# Side-chain replacements in a minibinder against a Bacillota HNH domain-containing protein

Target sequence: MIKVDRSFPAPKSLEKKKSYTEEDILNQLYHDFYGKCYICGIDKLQDPEVEHLRPHKNGKYVDRKYDWKNLFLSCGHCNSIKNISKYEENIIDCCKIDSEEFISFRFIDNNVVVTERDTDNYDAVNTAELVFDVFNKKNTGMRVIKSDMRLSELKEEINAFYVALERYKEDKGIIPRRILRGFLKRSSAFAEYKRGYIRDNEDEYPELMEYISEN

Starting binder, the first baseline: SRRAARIIERAERRPGGRSFARRYLRTMREEFVDDGDDPDDVRQFLEYAREVAEDFRRYRRRR

Here is the predicted structure of the unmutated complex.
């Protein structure tokens, strides 16, 4: 979960309060969220879904249903896993709050390790649990397959990032540094895990810290 | 540059390509092709892209 700069004004189709899945709404969310699921960080979404940060409960909360600030871009898997009472509240609004300041995102031994930085921050605690669940949910066969697919995609991105780091260690020229800038952008797939790796290894990569502070 | 883009695209399409190699080449293309070109960056980029493509070609032979 990376910081997203939500664009304004809201899509005009929301003014009608008839649909939250019109083409202008999906297009504006897709651009704002870099074509990524805001929960798992997978990019190039082909079947993006509109996720309500705070659920409208079948229209019980009508003010939430068409509130532009309550609409997020997600994959179907993450939208499905978030659809339980536990995740109705206390999820970080990544358009307002930089989740990387409150949550440690790590990929260690082919596993996602997501940890709140402060256990008294209930939003960070619950958000870290949601992010863990979308990679490790095992309550149905299809959810296992979809979780394993996301974990495999993350692994391939991290492996490519490690190759870029090895080439940078051999040659700290402009080309290796710009490739790493690309891997470390918020717009990159699973950016929080690559940015988290540099943050945790600042002593080894002090010059790369600029790529996680400005984009 | 269109030449750099063709080198990367050719490497991305190779049969038995590794998913991590494809992700690396995608990021490289985004940084050096999609952002527009500086003549110095283009020349250095072409040399570097050829080295990377050769390295990834050899990766299949281990393990």

All structures and binding outcomes described here were computed, not measured.

## Thr27 to Ile

Thr27, in binder helix 2, lay against target Gly182 and Phe183. The Ile variant's predicted grip was far looser than the baseline's. No reliable pose emerged, perhaps because the larger side chain fitted poorly so near the target backbone.

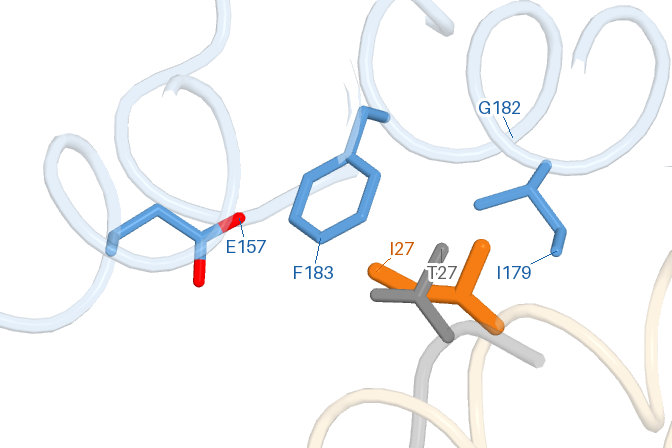
Thr27 (gray) to Ile (orange), with target Glu157, Ile179, Gly182 and Phe183 (blue). Throughout, dashed lines are the polar contacts of just the one model drawn; the text goes by what most predictions agree on, which may be fewer bonds.

## Asp55 to Val

Asp55, in binder helix 3, formed a salt bridge with target Arg167. With Val, the binder was predicted to bind far more loosely. It could not be placed confidently, suggesting that Arg167 needed a polar partner nearby.

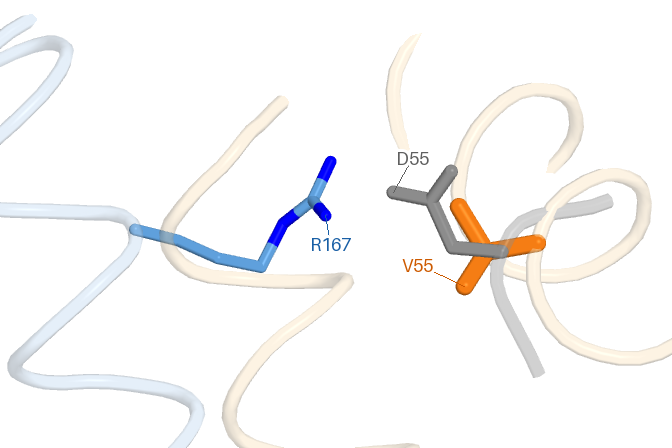
Asp55 to Val, overlaid on the baseline pose, with target Arg167.

## Arg23 to Leu

Arg23, in binder helix 2, formed salt bridges with target Glu153 and Glu157 and touched Glu156. For Leu, the prediction was much worse binding. No dependable pose remained, plausibly because a hydrocarbon could not pair with this acidic patch.

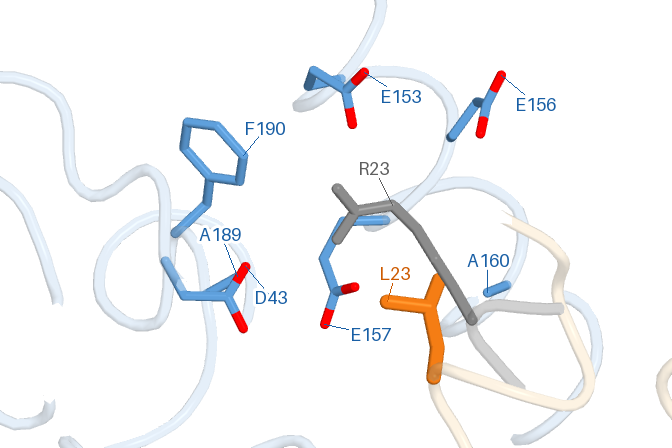
Arg23 to Leu, with target residues including Glu153, Glu156 and Glu157.

## Arg23 to Lys

Lys kept the charge through which binder Arg23 engaged those glutamates. The modelled grip was looser than before. Lys23 retained target Glu153 and Glu156 but lost Glu157, suggesting that arginine's broader guanidinium group spanned the patch better.

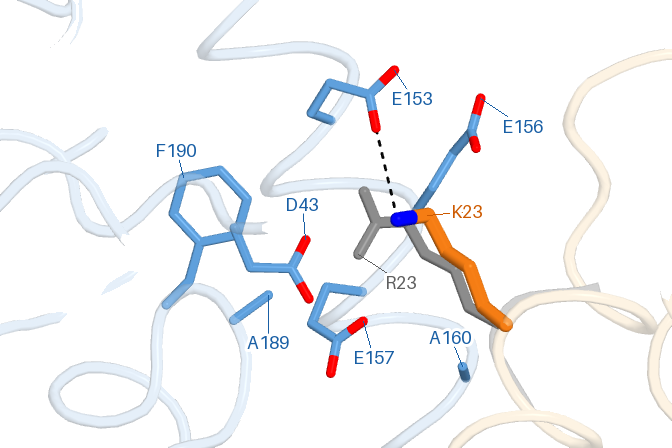
Arg23 to Lys, with target residues including Glu153, Glu156 and Glu157.

## Phe20 to Leu and Arg26 to Glu

In binder helix 2, Phe20 contacted target Glu156, Asn159, Ala160 and Val163, while Arg26 paired with target Asp43 beside Lys44. This variant was expected to bind far more loosely. It had no reliable pose; lost aromatic packing, repulsion from Asp43 or both could have been responsible.

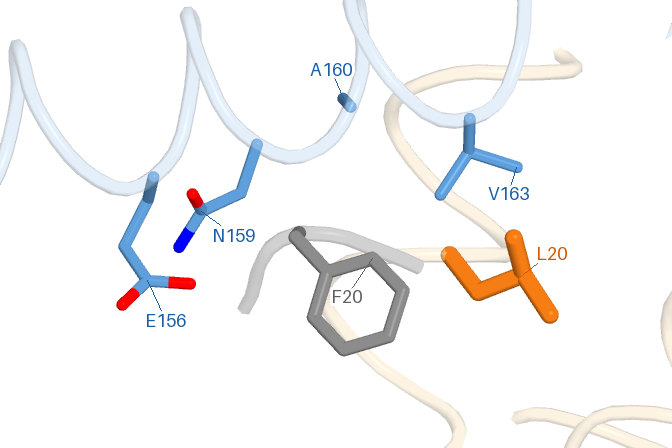
Phe20 to Leu, overlaid on the baseline pose, with target Glu156, Asn159, Ala160 and Val163.

## Glu31 to Trp, Asp41 to Ser and Tyr48 to Phe

Binder Glu31, in helix 2, formed salt bridges with target Arg181 and Lys185 and a backbone hydrogen bond with Arg178. In binder helix 3, Asp41 grazed target Arg178, and Tyr48 hydrogen-bonded to target Arg167. Together, the replacements gave worse predicted binding.

The pose shifted, with Trp31 against target Ile175 and Arg178, Phe48 against Ile175 and Ile179, and Ser41 making no lasting contact. The lost polar bonds probably contributed, although no replacement was isolated.

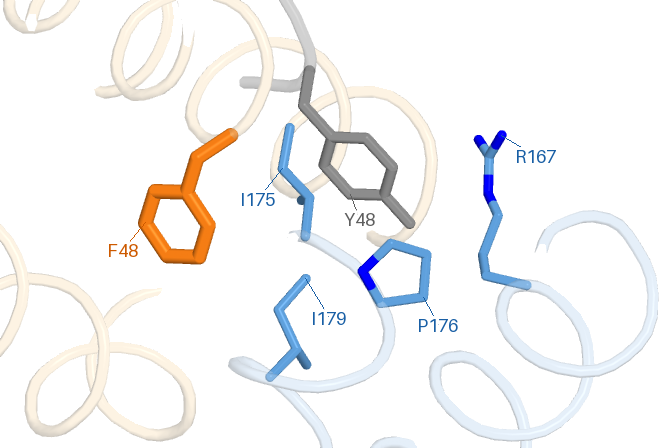
Tyr48 to Phe, with target Arg167, Ile175, Pro176 and Ile179.

## Ser19 to Gly and Glu31 to Met

In binder helix 2, Ser19 rested on target Glu156, and Glu31 engaged the basic patch around target Arg181. The variant's computed grip was looser. Gly19 only brushed Glu156, while Met31 touched target Arg178 and Ile179 without salt bridges, and binder Phe32 lost its packing. Either the missing charge or glycine's flexibility may have mattered.

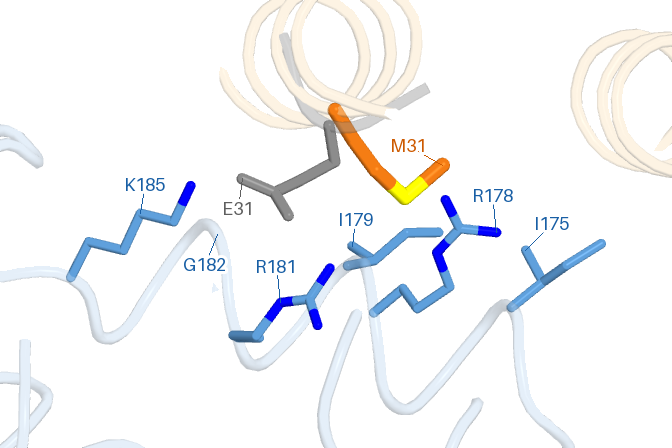
Glu31 to Met, with target residues including Arg178, Ile179, Arg181 and Lys185.

## Phe20 to Trp and Gln44 to Arg

Binder Phe20 lay along the target helix from Glu156 to Val163, and Gln44, in binder helix 3, touched target Ile175. The variant was predicted to bind more tightly and replaced the starting design as the baseline.

Trp20 kept the same partners, and Arg44 scarcely reached Ile175. Binder Phe45 gained packing against target Ile175 and Arg178, as did binder Glu31 against Arg178. This may have helped, but neither replacement could be credited alone.

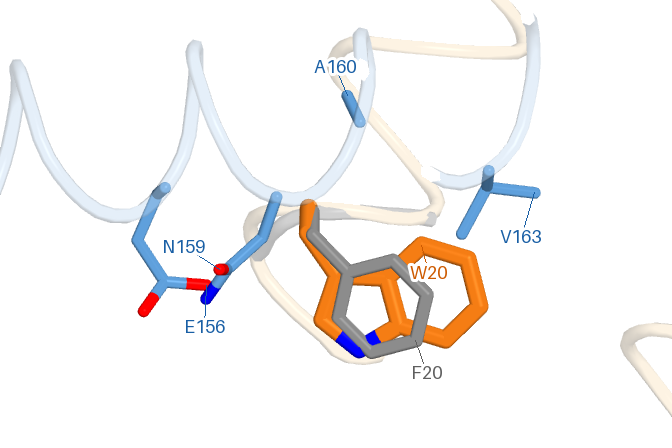
Phe20 to Trp, with target Glu156, Asn159, Ala160 and Val163.

## Arg3 to Pro

Arg3, in binder helix 1, had no persistent target contact. The prediction for Pro was worse binding. Pro3 also stayed off the target, but binder Phe45 lost its new contacts. Proline may have disturbed the helix and so affected the interface indirectly.

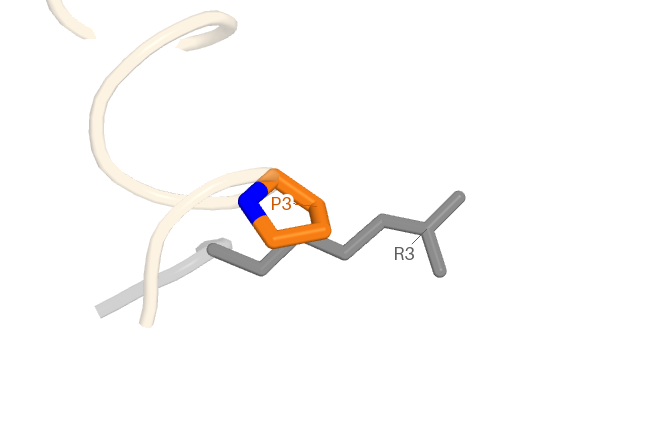
Arg3 to Pro, with the baseline overlaid on the new pose and no target residue nearby.

## Phe45 to Leu

Phe45, in binder helix 3, sat against target Ile175 and Arg178. The Leu variant's modelled grip was tighter, and it became the baseline. Leu45 touched only Ile175, so the contacts did not explain the gain, though a smaller side chain may have fitted more easily.

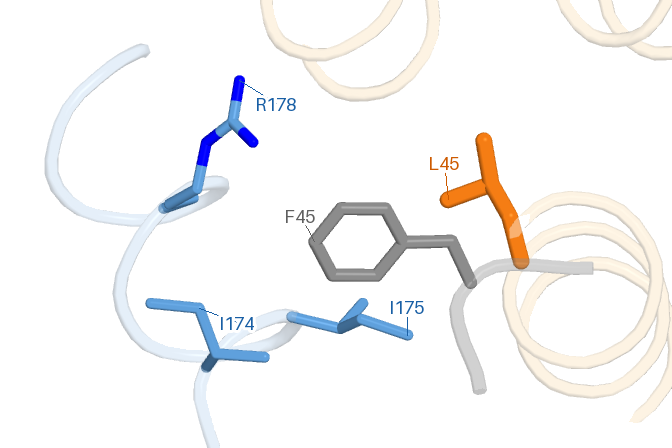
Phe45 to Leu, with target Ile174, Ile175 and Arg178.

## Trp20 to Phe and Glu31 to Met

Binder Trp20 covered the surface around target Ala160, while Glu31 paired with target Arg181 and Lys185. With both replaced, the binder was expected to bind far more loosely. No credible pose was found. Because Phe20 had been accommodated earlier, the lost Glu31 charge was the likelier cause.

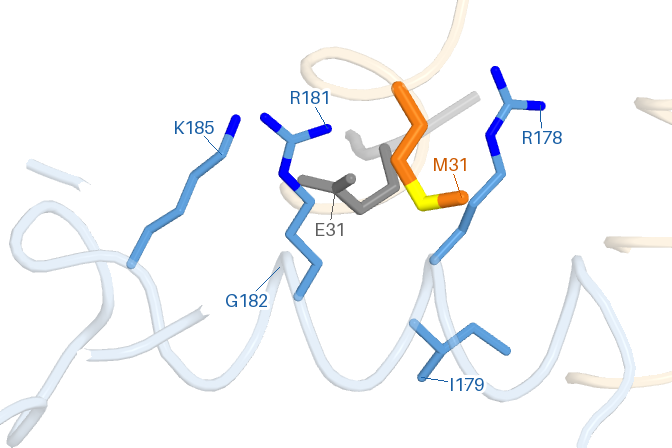
Glu31 to Met, with target residues including Arg178, Arg181 and Lys185.

## Trp20 to Phe, Val52 to Thr and Asp55 to Val

Binder Trp20 contacted target Glu156, Asn159, Ala160 and Val163. In binder helix 3, Val52 leaned on target Arg167, and Asp55 paired with its charge. Predicted binding was better, making this variant the baseline.

Phe20 kept the same partners. Thr52 hydrogen-bonded to Arg167 as binder Tyr48 lost that bond, Val55 met target Val163, and binder Tyr59 reached target Asn159. Since Val55 alone had been strongly disfavored, Thr52 may have supplied the missing polar partner, although binder positions 44 and 45 had also changed since then.

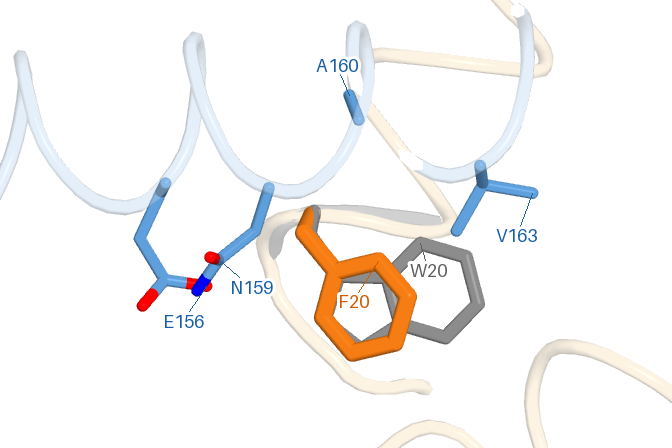
Trp20 to Phe, with target Glu156, Asn159, Ala160 and Val163.

## Ala4 to Phe, Glu31 to Met and Phe56 to Leu

In the binder, Ala4 of helix 1 lay off the interface, Glu31 engaged the target's basic patch, and Phe56 of helix 3 touched target Val163. The variant's predicted grip was far looser. It lacked a dependable pose, possibly through lost salt bridges or reduced aromatic packing.

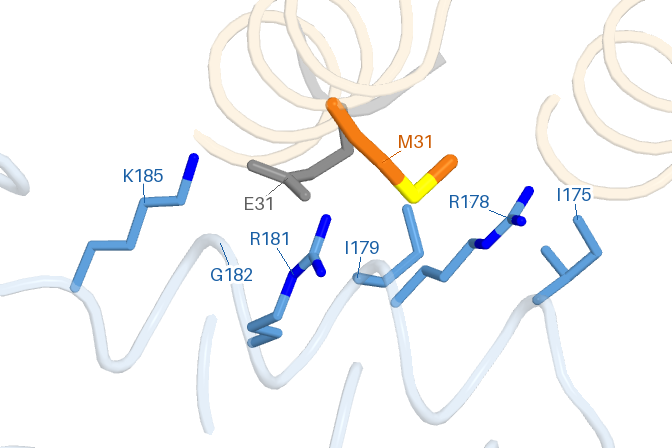
Glu31 to Met, with target residues including Ile175, Arg178, Arg181 and Lys185.

## Gly16 to Pro

Gly16, in the loop before binder helix 2, made no lasting target contact. With Pro, the binder was computed to bind far more loosely. Pro16 made no such contact either, but binder Thr52 and Tyr59 lost packing against target Arg167 and Asn159, respectively, and binder Arg44 approached the like-charged Arg167. The loop may have required glycine's backbone freedom.

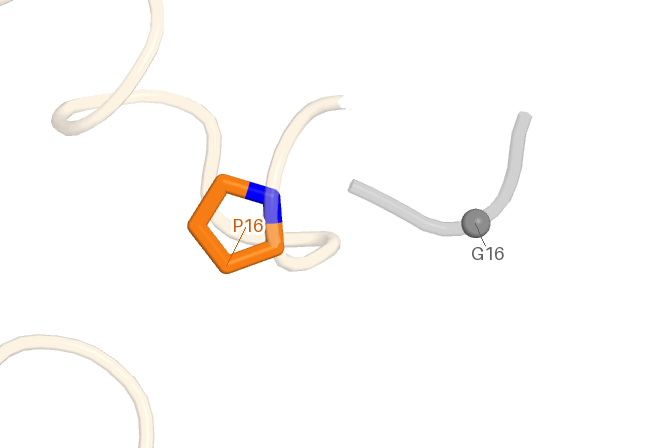
Gly16 to Pro, with the baseline overlaid on the new pose and no target residue nearby.

## Ala4 to Phe and Pro15 to Phe

Neither binder Ala4 nor loop residue Pro15 consistently touched the target. The prediction for the pair was worse binding. Both phenylalanines stayed off the interface, while binder Phe20 lost its backbone hydrogen bond with target Glu156. The contacts gave no direct explanation, though the fold may have been perturbed.

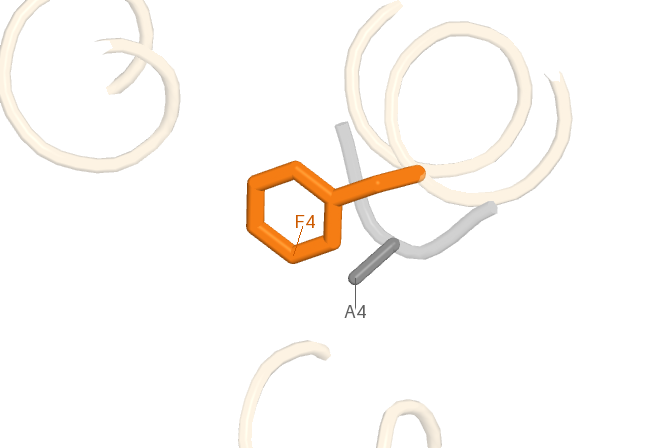
Ala4 to Phe, with no target residue close enough to show.

## Ala4 to Phe, Glu31 to Met and Arg60 to Ala

Binder Ala4 and Arg60, the latter in the terminal loop, had no stable target contacts, whereas Glu31 bridged target Arg181 and Lys185. The variant's expected grip was far looser. No reliable pose emerged, again implicating the Glu31 charge without isolating it.

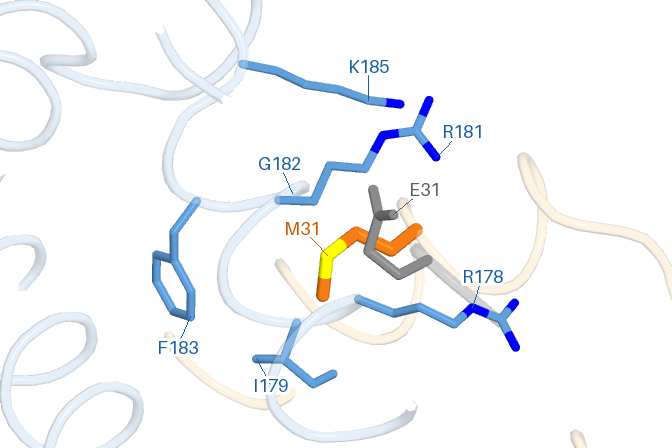
Glu31 to Met, with target residues including Arg178, Arg181, Phe183 and Lys185.

## Final design and target preferences

The best design carried Gln44 to Arg, Phe45 to Leu, Val52 to Thr and Asp55 to Val, with position 20 returned to Phe. Its predicted binding was far better than the starting binder's, and its interface was modelled with confidence.

Final sequence: SRRAARIIERAERRPGGRSFARRYLRTMREEFVDDGDDPDDVRRLLEYARETAEVFRRYRRRR

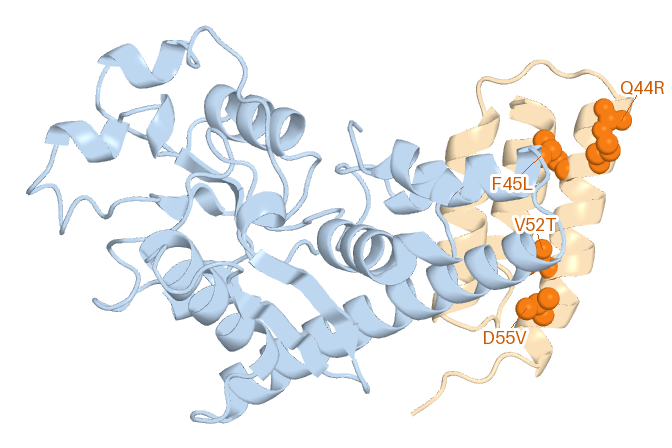
The final complex, with the target pale blue, the binder pale orange and side chains differing from the start as orange spheres.

The predictions favored charge matching along binder helix 2: Arg23 for target Glu153 and Glu157, Arg26 for target Asp43, and Glu31 for target Arg181 and Lys185. Among these charges, they favored an aromatic residue at binder position 20 and the compact Thr27. Evidence for positions 20, 26 and 31 came only from combined replacements.

Along binder helix 3, the favored arrangement placed Leu45 and Tyr48 against target Ile175, and hydrophobic Val55 and Phe56 against target Val163. Target Arg167 kept polar partners, through a hydrogen bond with binder Thr52 and a salt bridge with binder Glu51.

The predictions disfavored Leu or Lys at binder position 23, Ile at 27, Val55 alone in the starting design, and every variant lacking Glu31. Away from the interface, they also disfavored proline at position 3 or 16 and paired phenylalanines at 4 and 15.